# Side-chain replacements in an antibody Fv against an Asticcacaulis DUF1697 protein

The site on this DUF1697 domain-containing protein from Asticcacaulis poses a mixed chemical problem. Small nonpolar surfaces lie beside charged side chains and exposed backbone, so a binder must cover the former without leaving the latter buried and unpaired.

Target sequence: MKTLKTALESLGYTDVETYIQSGNVVLKSSDRLAKIETDVTDVVKETFGFECGIHVLSRDDFSAIITANPFKEATQIPKSLHVYCLKSPAINPDHEVLGAFKKEDEAYALTDLAFYLHTPSGLGTSKLAEKIEKALKVTATARNWNTVMALSRLSLK

Starting Fv: VH: QVQLVQSGSELKKPGASVRISCKASGYTFTDYSINWVRQAPGQGLEWMGWIGTKTGKPTYAQAFTGRFVFSLDTSVNTAYLQINSLEAGDTAVYYCARGPRGLDWIFGYWGQGTLVTVSS VL: QSALTQPPSASGSPGQSVTISCTGTSSMRYARQFVSWYQQHPGSAPKLIIYEASKRPSGVPDRFSGSKSGNTASLTVSGLQAEDEADYYCSSIESSSTDVFGGGTKLTVL

Structure prediction before any mutation:
Amino acid sequence: MKTLKTALESLGYTDVETYIQSGNVVLKSSDRLAKIETDVTDVVKETFGFECGIHVLSRDDFSAIITANPFKEATQIPKSLHVYCLKSPAINPDHEVLGAFKKEDEAYALTDLAFYLHTPSGLGTSKLAEKIEKALKVTATARNWNTVMALSRLSLK
Amino acid sequence: QVQLVQSGSELKKPGASVRISCKASGYTFTDYSINWVRQAPGQGLEWMGWIGTKTGKPTYAQAFTGRFVFSLDTSVNTAYLQINSLEAGDTAVYYCARGPRGLDWIFGYWGQGTLVTVSS
Amino acid sequence: QSALTQPPSASGSPGQSVTISCTGTSSMRYARQFVSWYQQHPGSAPKLIIYEASKRPSGVPDRFSGSKSGNTASLTVSGLQAEDEADYYCSSIESSSTDVFGGGTKLTVL
């Protein structure tokens, strides 16, 4: 199988590291984020035969998302903490819907860059998790905290 | 009714150790982390760190790595702060605090504070 | 120094309004959920008076109000009373596993 890494390197991207099992890539470029997004979208279509939404974050924005996580306890049980990186700030989010579907042991926080979800009983049974994109009215990509920290370590190389 | 009751004041000499207790009641102890906060005389509040009550795993603010040890005894719903090799600069009031469920950066409940005086 | 900057003092006469600022780091810029305010009288533990930048716990008078714009949070005490003379601290997230207090503001009621 031709790798996503090889295809991106042939377009001139450097320091390409893939975290393929979770659908994540770290790379170095001086290009604008919109161009990187288009290039990656095209390469994914050519390499795997499908189109998917691609969300590109600068290292500074990703670092800000990590730093702004408010849930200290959840970082000790990282599979219970999910970060939803927002493609754009949520305008007028529906907190009433989010509150109505939140379990008593669940918590969430919202910033301009991310939605943080703590689900102590697991994401797969969370009705709140099912409502996030609709309530925020924006596209969001979920990653558990282990994946977030792994990507952070890769981005520092 | 949520309560955090701390042990009484301590007068110690430099080089000694002290252990401050924070006994919790009125709630499920392992559902909430415990934070420790220092206030030296005439000074502001300093966040010292926190301990996860499910894991027993402490996290310390950078200034408090070393001589300060957080621990728990969950059988009696109690958190502890131990200060080793006491220095005069450790003279302060020490508070324990916790937040609402899942909101562990908000300190809605405080112990009454424990004064530790370090004097030769 | 603290990542959250407060004026060291503020003052007002009874019945007036006083506003205390707290200028912070990037975490405060991103969301109001992370900002809290505490009141402390001499000899007492701090008391939470504002959380999520503008919400009051039960039992806190509505003359205490909070707001946030950019990386600056504000506490306003209106209808100032003698018992409002105290130290006031803001707090926020410093990083994903750490918190921070501002340096504190001594409010004097003249």

Numbering runs sequentially along each chain, rather than following an antibody scheme. All structures and binding effects described here come from computational prediction, not laboratory testing.

## Trial 1: light-chain Q33P/F34Y

Light-chain Q33P/F34Y gives much poorer predicted binding than the starting design. In CDR-L1, Gln33 hydrogen-bonds to the backbone of target Leu110, while Phe34 rests against Ala68, Pro70 and Thr111. The variant cannot be placed reliably. Proline cannot donate a hydrogen bond and tyrosine brings a hydroxyl to a largely nonpolar patch, so either could be responsible.

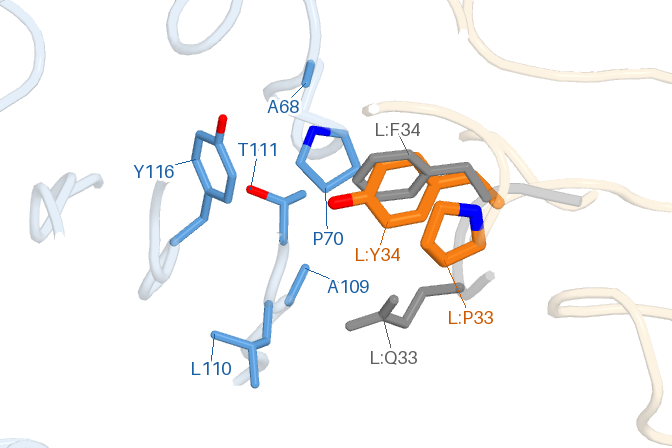
Light-chain Q33P/F34Y near target Ala68, Pro70, Leu110 and Thr111, with old side chains gray, new ones orange and target residues blue. Each close-up shows one of several predicted models, with close polar atoms joined by dashes; a bond that most other predictions lack is treated as absent in the text.

## Trial 2: light-chain S97G

For light-chain S97G, predicted binding is far lower. Ser97 in CDR-L3 only grazes target Lys72, yet the glycine variant has no dependable binding geometry. So slight a contact does not explain the loss, although glycine may loosen the loop.

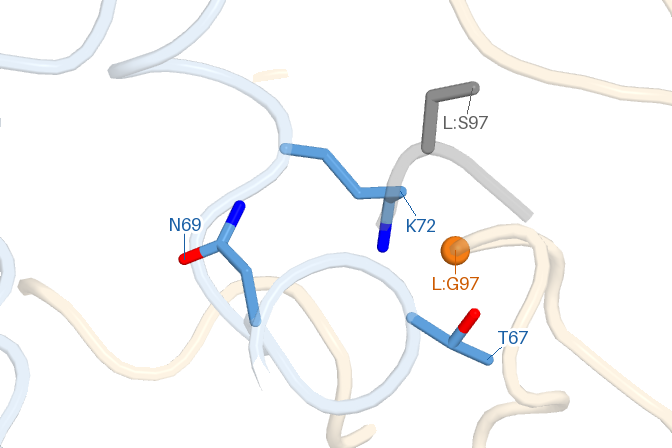
Light-chain S97G, laid onto the earlier design's pose, with target Thr67, Asn69 and Lys72.

## Trial 3: light-chain Y30F/T98W

With light-chain Y30F/T98W, the binder is predicted to fall far behind the best design so far. Tyr30 lies against target Ala64 and Leu113 and shares a backbone hydrogen bond with Asp112, whereas Thr98 just brushes Lys72. The variant's placement is uncertain. Removing the tyrosine hydroxyl or crowding CDR-L3 with tryptophan could each contribute.

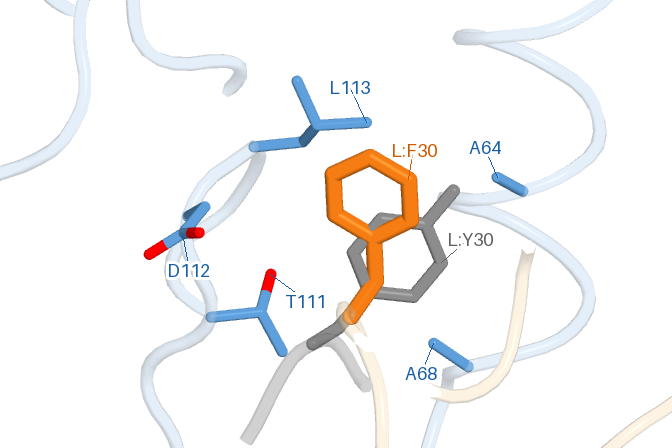
Light-chain Y30F with target Ala64, Asp112 and Leu113.

## Trial 4: light-chain F34L/S95R

The predicted result of light-chain F34L/S95R is much poorer binding. Leucine replaces the flat ring covering target Ala68, Pro70 and Thr111, and a long, positive arginine replaces a CDR-L3 serine at the fringe of Thr67 and Asn69. No reliable complex emerges, and the effects of shape and charge cannot be separated.

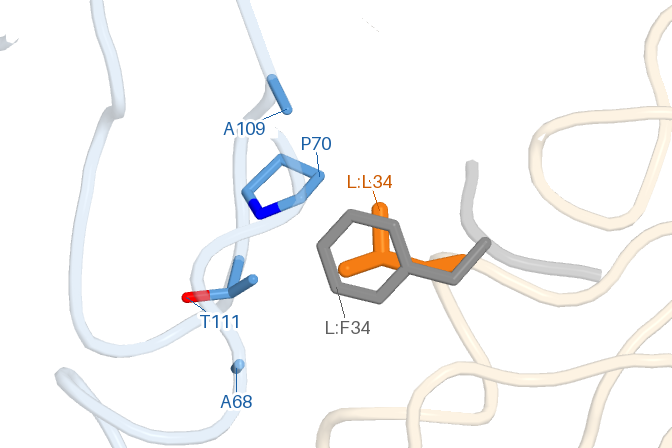
Light-chain F34L with target Ala68, Pro70, Ala109 and Thr111.

## Trial 5: heavy-chain T55S and light-chain F34E

For heavy-chain T55S with light-chain F34E, computed binding drops sharply. Thr55 in CDR-H2 both touches and hydrogen-bonds to target Gln76, and serine keeps its hydroxyl but lacks its methyl. Glutamate puts a charge where Phe34 covered nonpolar surface. That seems the harsher replacement, but it is not tested alone and the variant's position is unresolved.

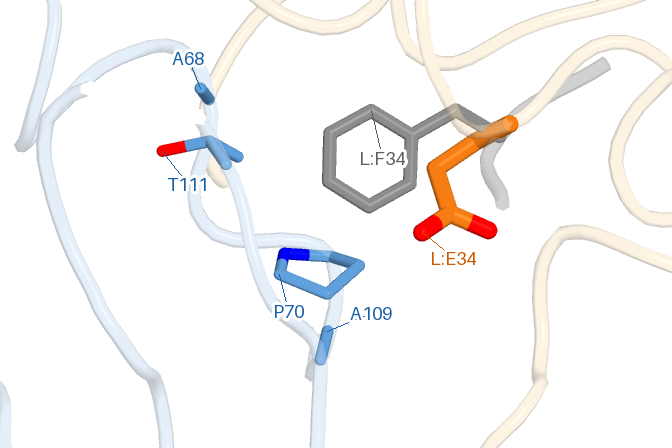
Light-chain F34E, laid onto the earlier design's pose, with target Ala68, Pro70 and Thr111.

## Trial 6: heavy-chain D31L/D104R

With heavy-chain D31L/D104R, the binder is expected to bind far more weakly than the best design so far. Asp31 in CDR-H1 scarcely reaches target Glu73. Asp104 in CDR-H3 forms a salt bridge with Lys72 and hydrogen-bonds to the backbone of Lys72 and Glu73, although it sits near the like charge of Glu73. The variant has no trustworthy pose, plausibly because arginine would repel Lys72 and cannot accept those hydrogen bonds, though D31L may contribute.

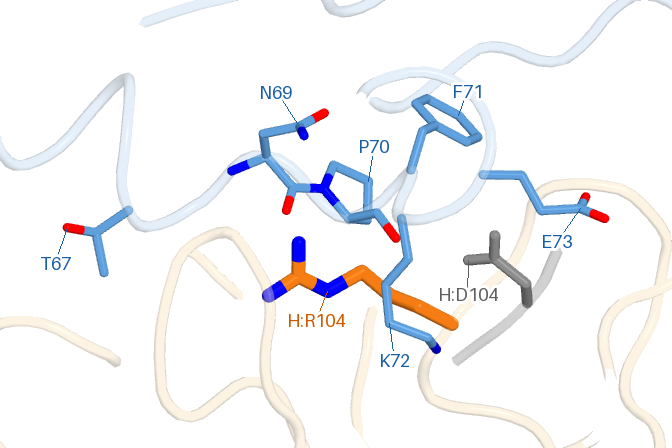
Heavy-chain D104R, laid onto the earlier design's pose, with target Phe71, Lys72 and Glu73.

## Trial 7: heavy-chain N35M/R101L

Heavy-chain N35M/R101L yields much poorer predicted binding. Asn35 makes only a glancing contact with target Lys72, and Arg101 in CDR-H3 leans on Asp105. Both replacements put nonpolar side chains near target charges, which may explain why no convincing complex forms.

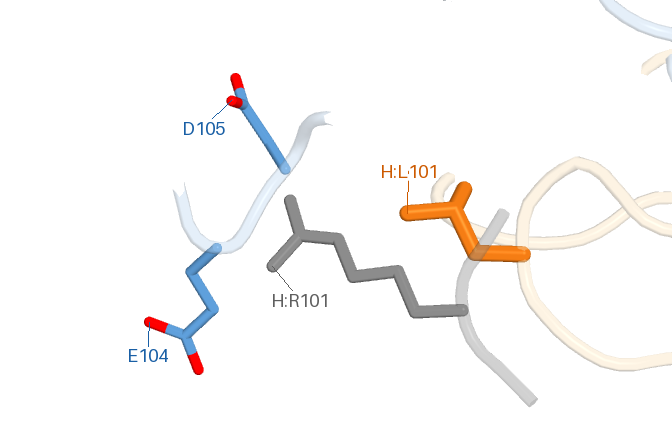
Heavy-chain R101L with target Glu104 and Asp105.

## Trial 8: heavy-chain R101N and light-chain Q33P

For heavy-chain R101N with light-chain Q33P, modelled binding is far lower. Asparagine removes the long, positive side chain beside target Asp105, and proline removes the glutamine that bonds to the Leu110 backbone. The binder's placement is again uncertain. Q33P recurs from trial 1, which casts suspicion on it without isolating it.

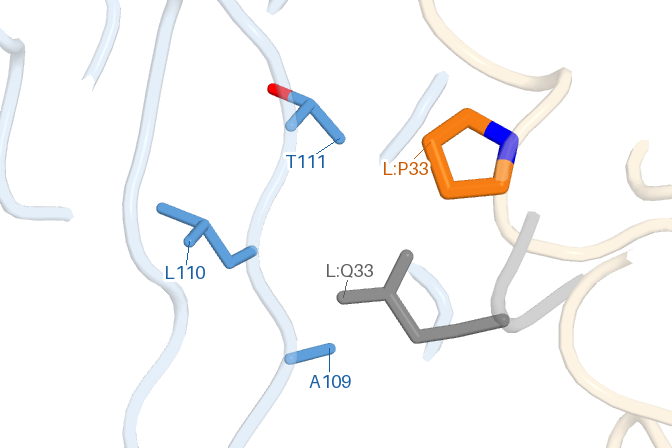
Light-chain Q33P with target Ala109, Leu110 and Thr111.

## Trial 9: heavy-chain W50L and light-chain A31T

With heavy-chain W50L and light-chain A31T, the binder is predicted to outperform the best design so far. Trp50 in CDR-H2 spans target Lys72, Glu73 and Gln76, whereas leucine keeps only the Lys72 contact. Light-chain residue 31 moves from Thr111 to Ala68 on becoming threonine.

Nearby, the backbone of heavy-chain Thr53 gains a hydrogen bond to Glu73, and heavy-chain Arg101 reaches Glu104. Light-chain Phe34 trades Ala68 for Ala109, and Tyr30 loses its backbone bond to Asp112. The smaller leucine may let Glu73 approach CDR-H2, but the gain belongs to the pair. Both replacements are carried forward.

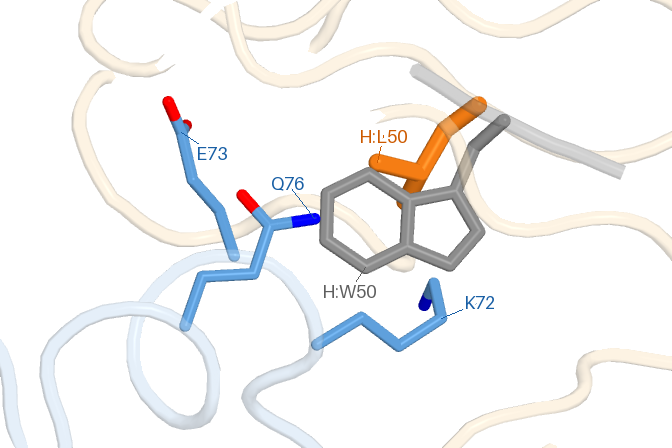
Heavy-chain W50L with target Lys72, Glu73 and Gln76.

## Trial 10: heavy-chain G108A

The prediction for heavy-chain G108A is much poorer binding. Neither glycine nor alanine makes a persistent target contact from this CDR-H3 position, but heavy-chain Asp104 loses its hydrogen bond to the Lys72 backbone. The added methyl probably acts indirectly, by disturbing the loop that presents Asp104.

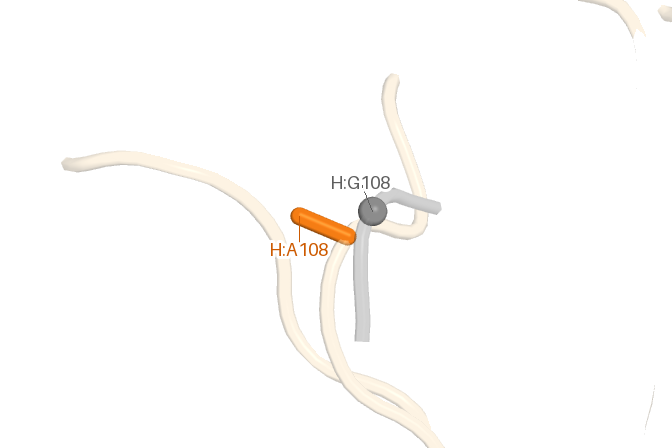
Heavy-chain G108A, with no target residue close enough to be drawn.

## Trial 11: heavy-chain T59Y and light-chain S95D

For heavy-chain T59Y with light-chain S95D, predicted binding is far lower. Thr59 in CDR-H2 lightly touches target Gln76, and Ser95 skirts Thr67 and Asn69. A bulky ring and a negative charge arrive together, and no reliable pose results. The faint original contacts do not show which is responsible.

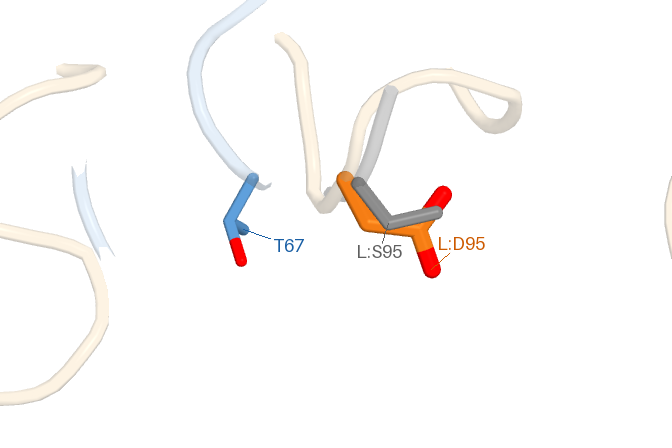
Light-chain S95D with target Thr67.

## Trial 12: light-chain S95K

With light-chain S95K, the binder is predicted to trail the best design so far by a wide margin. Lysine replaces the serine bordering target Thr67 and Asn69, leaving the binding geometry unresolved. Together with the arginine in trial 4, this suggests that long, positive side chains fit poorly here.

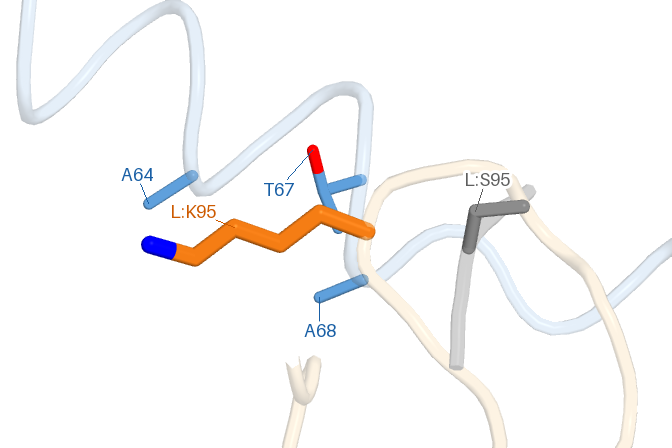
Light-chain S95K, laid onto the earlier design's pose, with target Ala64, Thr67 and Ala68.

## Trial 13: light-chain R32M

Light-chain R32M brings improved predicted binding and is carried forward. Arg32 in CDR-L1 only grazes target Asp112, and methionine makes no lasting contact. The gains lie across the interface, where heavy-chain Thr55 now meets Glu73 and hydrogen-bonds to it through both backbone and side chain. Heavy-chain Asp104 also no longer sits close to the like charge of Glu73. The Fv may settle differently, but local contacts do not explain how.

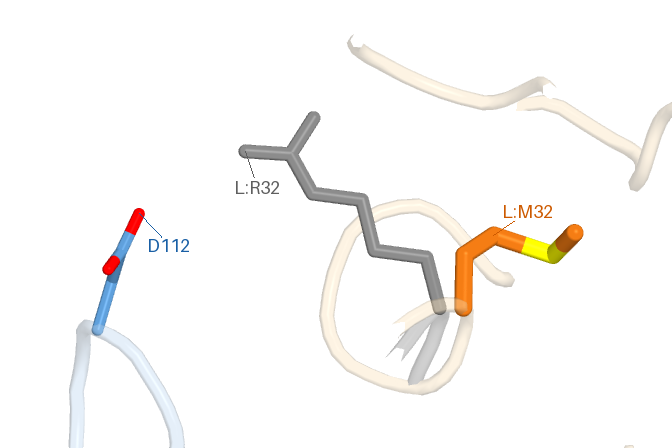
Light-chain R32M with target Asp112.

## Trial 14: heavy-chain G52S and light-chain D99T

For heavy-chain G52S with light-chain D99T, computed binding is lower. Gly52 only skims target Glu73 and Gln76, and serine adds a hydrogen bond to Glu73. However, the backbone bonds from heavy-chain Thr53, Lys54 and Thr55 to that glutamate disappear, and Asp104 is close to it again. Light-chain Thr99 offers Lys72 a hydrogen bond in place of a salt bridge. Either exchange could cost more than it returns.

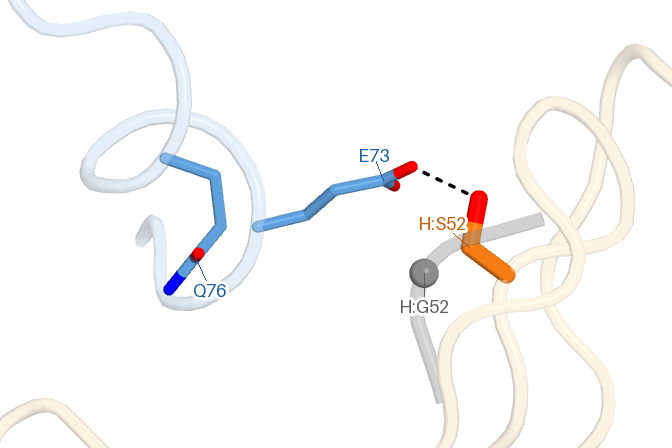
Heavy-chain G52S with target Glu73 and Gln76.

## Trial 15: light-chain S95D

With light-chain S95D, the binder is predicted to roughly match the best design so far and is not retained. Aspartate, like serine, just brushes target Thr67, so a short acidic side chain appears tolerable. This points toward T59Y as the problem in trial 11, although that background lacked R32M.

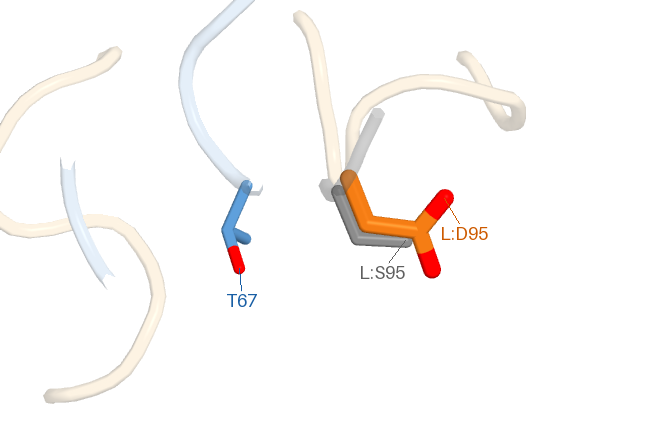
Light-chain S95D with target Thr67.

## Trial 16: heavy-chain R101H and light-chain Q33R

Heavy-chain R101H with light-chain Q33R gives much poorer predicted binding. Arg33 keeps the Leu110 backbone bond and Thr111 contact, and adds a salt bridge with target Asp112. His101 only skirts Glu104, Asp105 and Glu106, where arginine lay against Asp105. Heavy-chain Ser33 and Thr55 lose their hydrogen bonds to Glu73, which again lies near Asp104. These losses apparently outweigh the new salt bridge, though neither replacement is isolated.

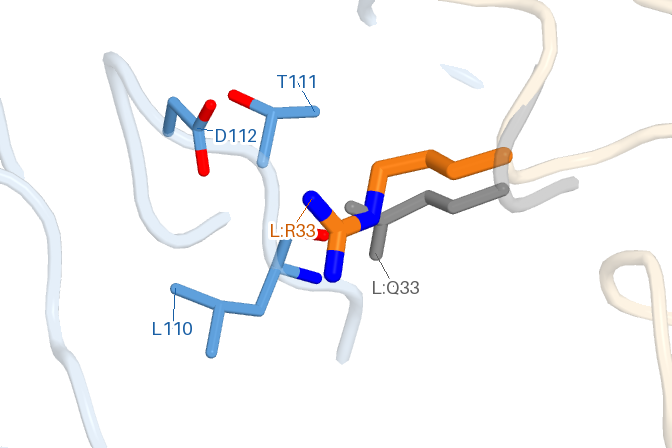
Light-chain Q33R with target Leu110, Thr111 and Asp112.

## Trial 17: heavy-chain K54E/R101L

For heavy-chain K54E/R101L, predicted binding is far lower. Glu54 keeps its backbone bond to target Glu73 and adds contact with Ile77, while Leu101 loses touch with Asp105. Heavy-chain Ser33 and Thr55 again lose their hydrogen bonds to Glu73, and Asp104 is back beside it. Extra negative charge near Glu73 and lost positive charge near Asp105 are both plausible causes.

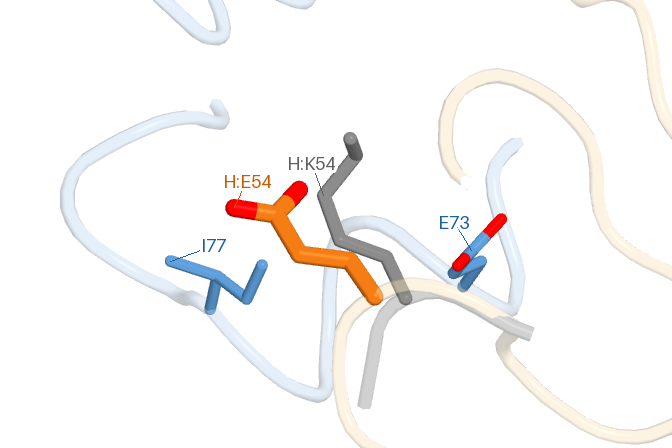
Heavy-chain K54E with target Glu73 and Ile77.

## The final design and the target's preferences

The best design overall comes from trial 13 and carries heavy-chain W50L and light-chain A31T/R32M. It is predicted to bind far better than the starting Fv, with a confidently modelled interface.

Final Fv: VH: QVQLVQSGSELKKPGASVRISCKASGYTFTDYSINWVRQAPGQGLEWMGLIGTKTGKPTYAQAFTGRFVFSLDTSVNTAYLQINSLEAGDTAVYYCARGPRGLDWIFGYWGQGTLVTVSS VL: QSALTQPPSASGSPGQSVTISCTGTSSMRYTMQFVSWYQQHPGSAPKLIIYEASKRPSGVPDRFSGSKSGNTASLTVSGLQAEDEADYYCSSIESSSTDVFGGGTKLTVL

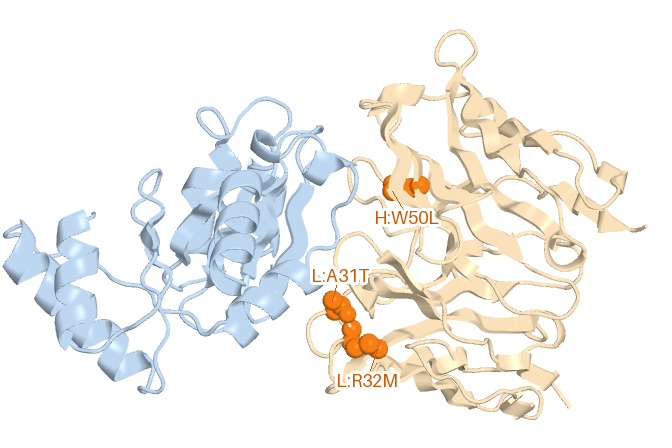
The final complex, with the target pale blue, the binder pale orange and side chains that differ from the start as orange spheres.

The predictions favor an interface built around target Lys72 and Glu73. Lys72 takes nonpolar contact from heavy-chain Trp47 and Leu50 and a salt bridge from light-chain Asp99, while heavy-chain Asp104 bonds to the backbone of both target residues. Glu73 is best served by neutral hydrogen-bond donors: heavy-chain Ser33, the Thr55 hydroxyl and the backbone of residues 53 to 55. Heavy-chain Thr55, Lys57 and Thr59 bond to neighboring Gln76.

The nonpolar surface suits large hydrophobic side chains, with heavy-chain Trp105 and light-chain Phe34 over Pro70 and Ala109, and light-chain Tyr30 against Ala64 and Leu113. The favored design also keeps light-chain Gln33 bonded to the Leu110 backbone and heavy-chain Arg101 beside Asp105. Every variant lacking that arginine fares much worse, though always with a second replacement.

The predictions argue most directly against light-chain S95K and S97G and heavy-chain G108A, even though these positions make little or no target contact. They also discourage gaining a local contact at the expense of the hydrogen bonds around Glu73.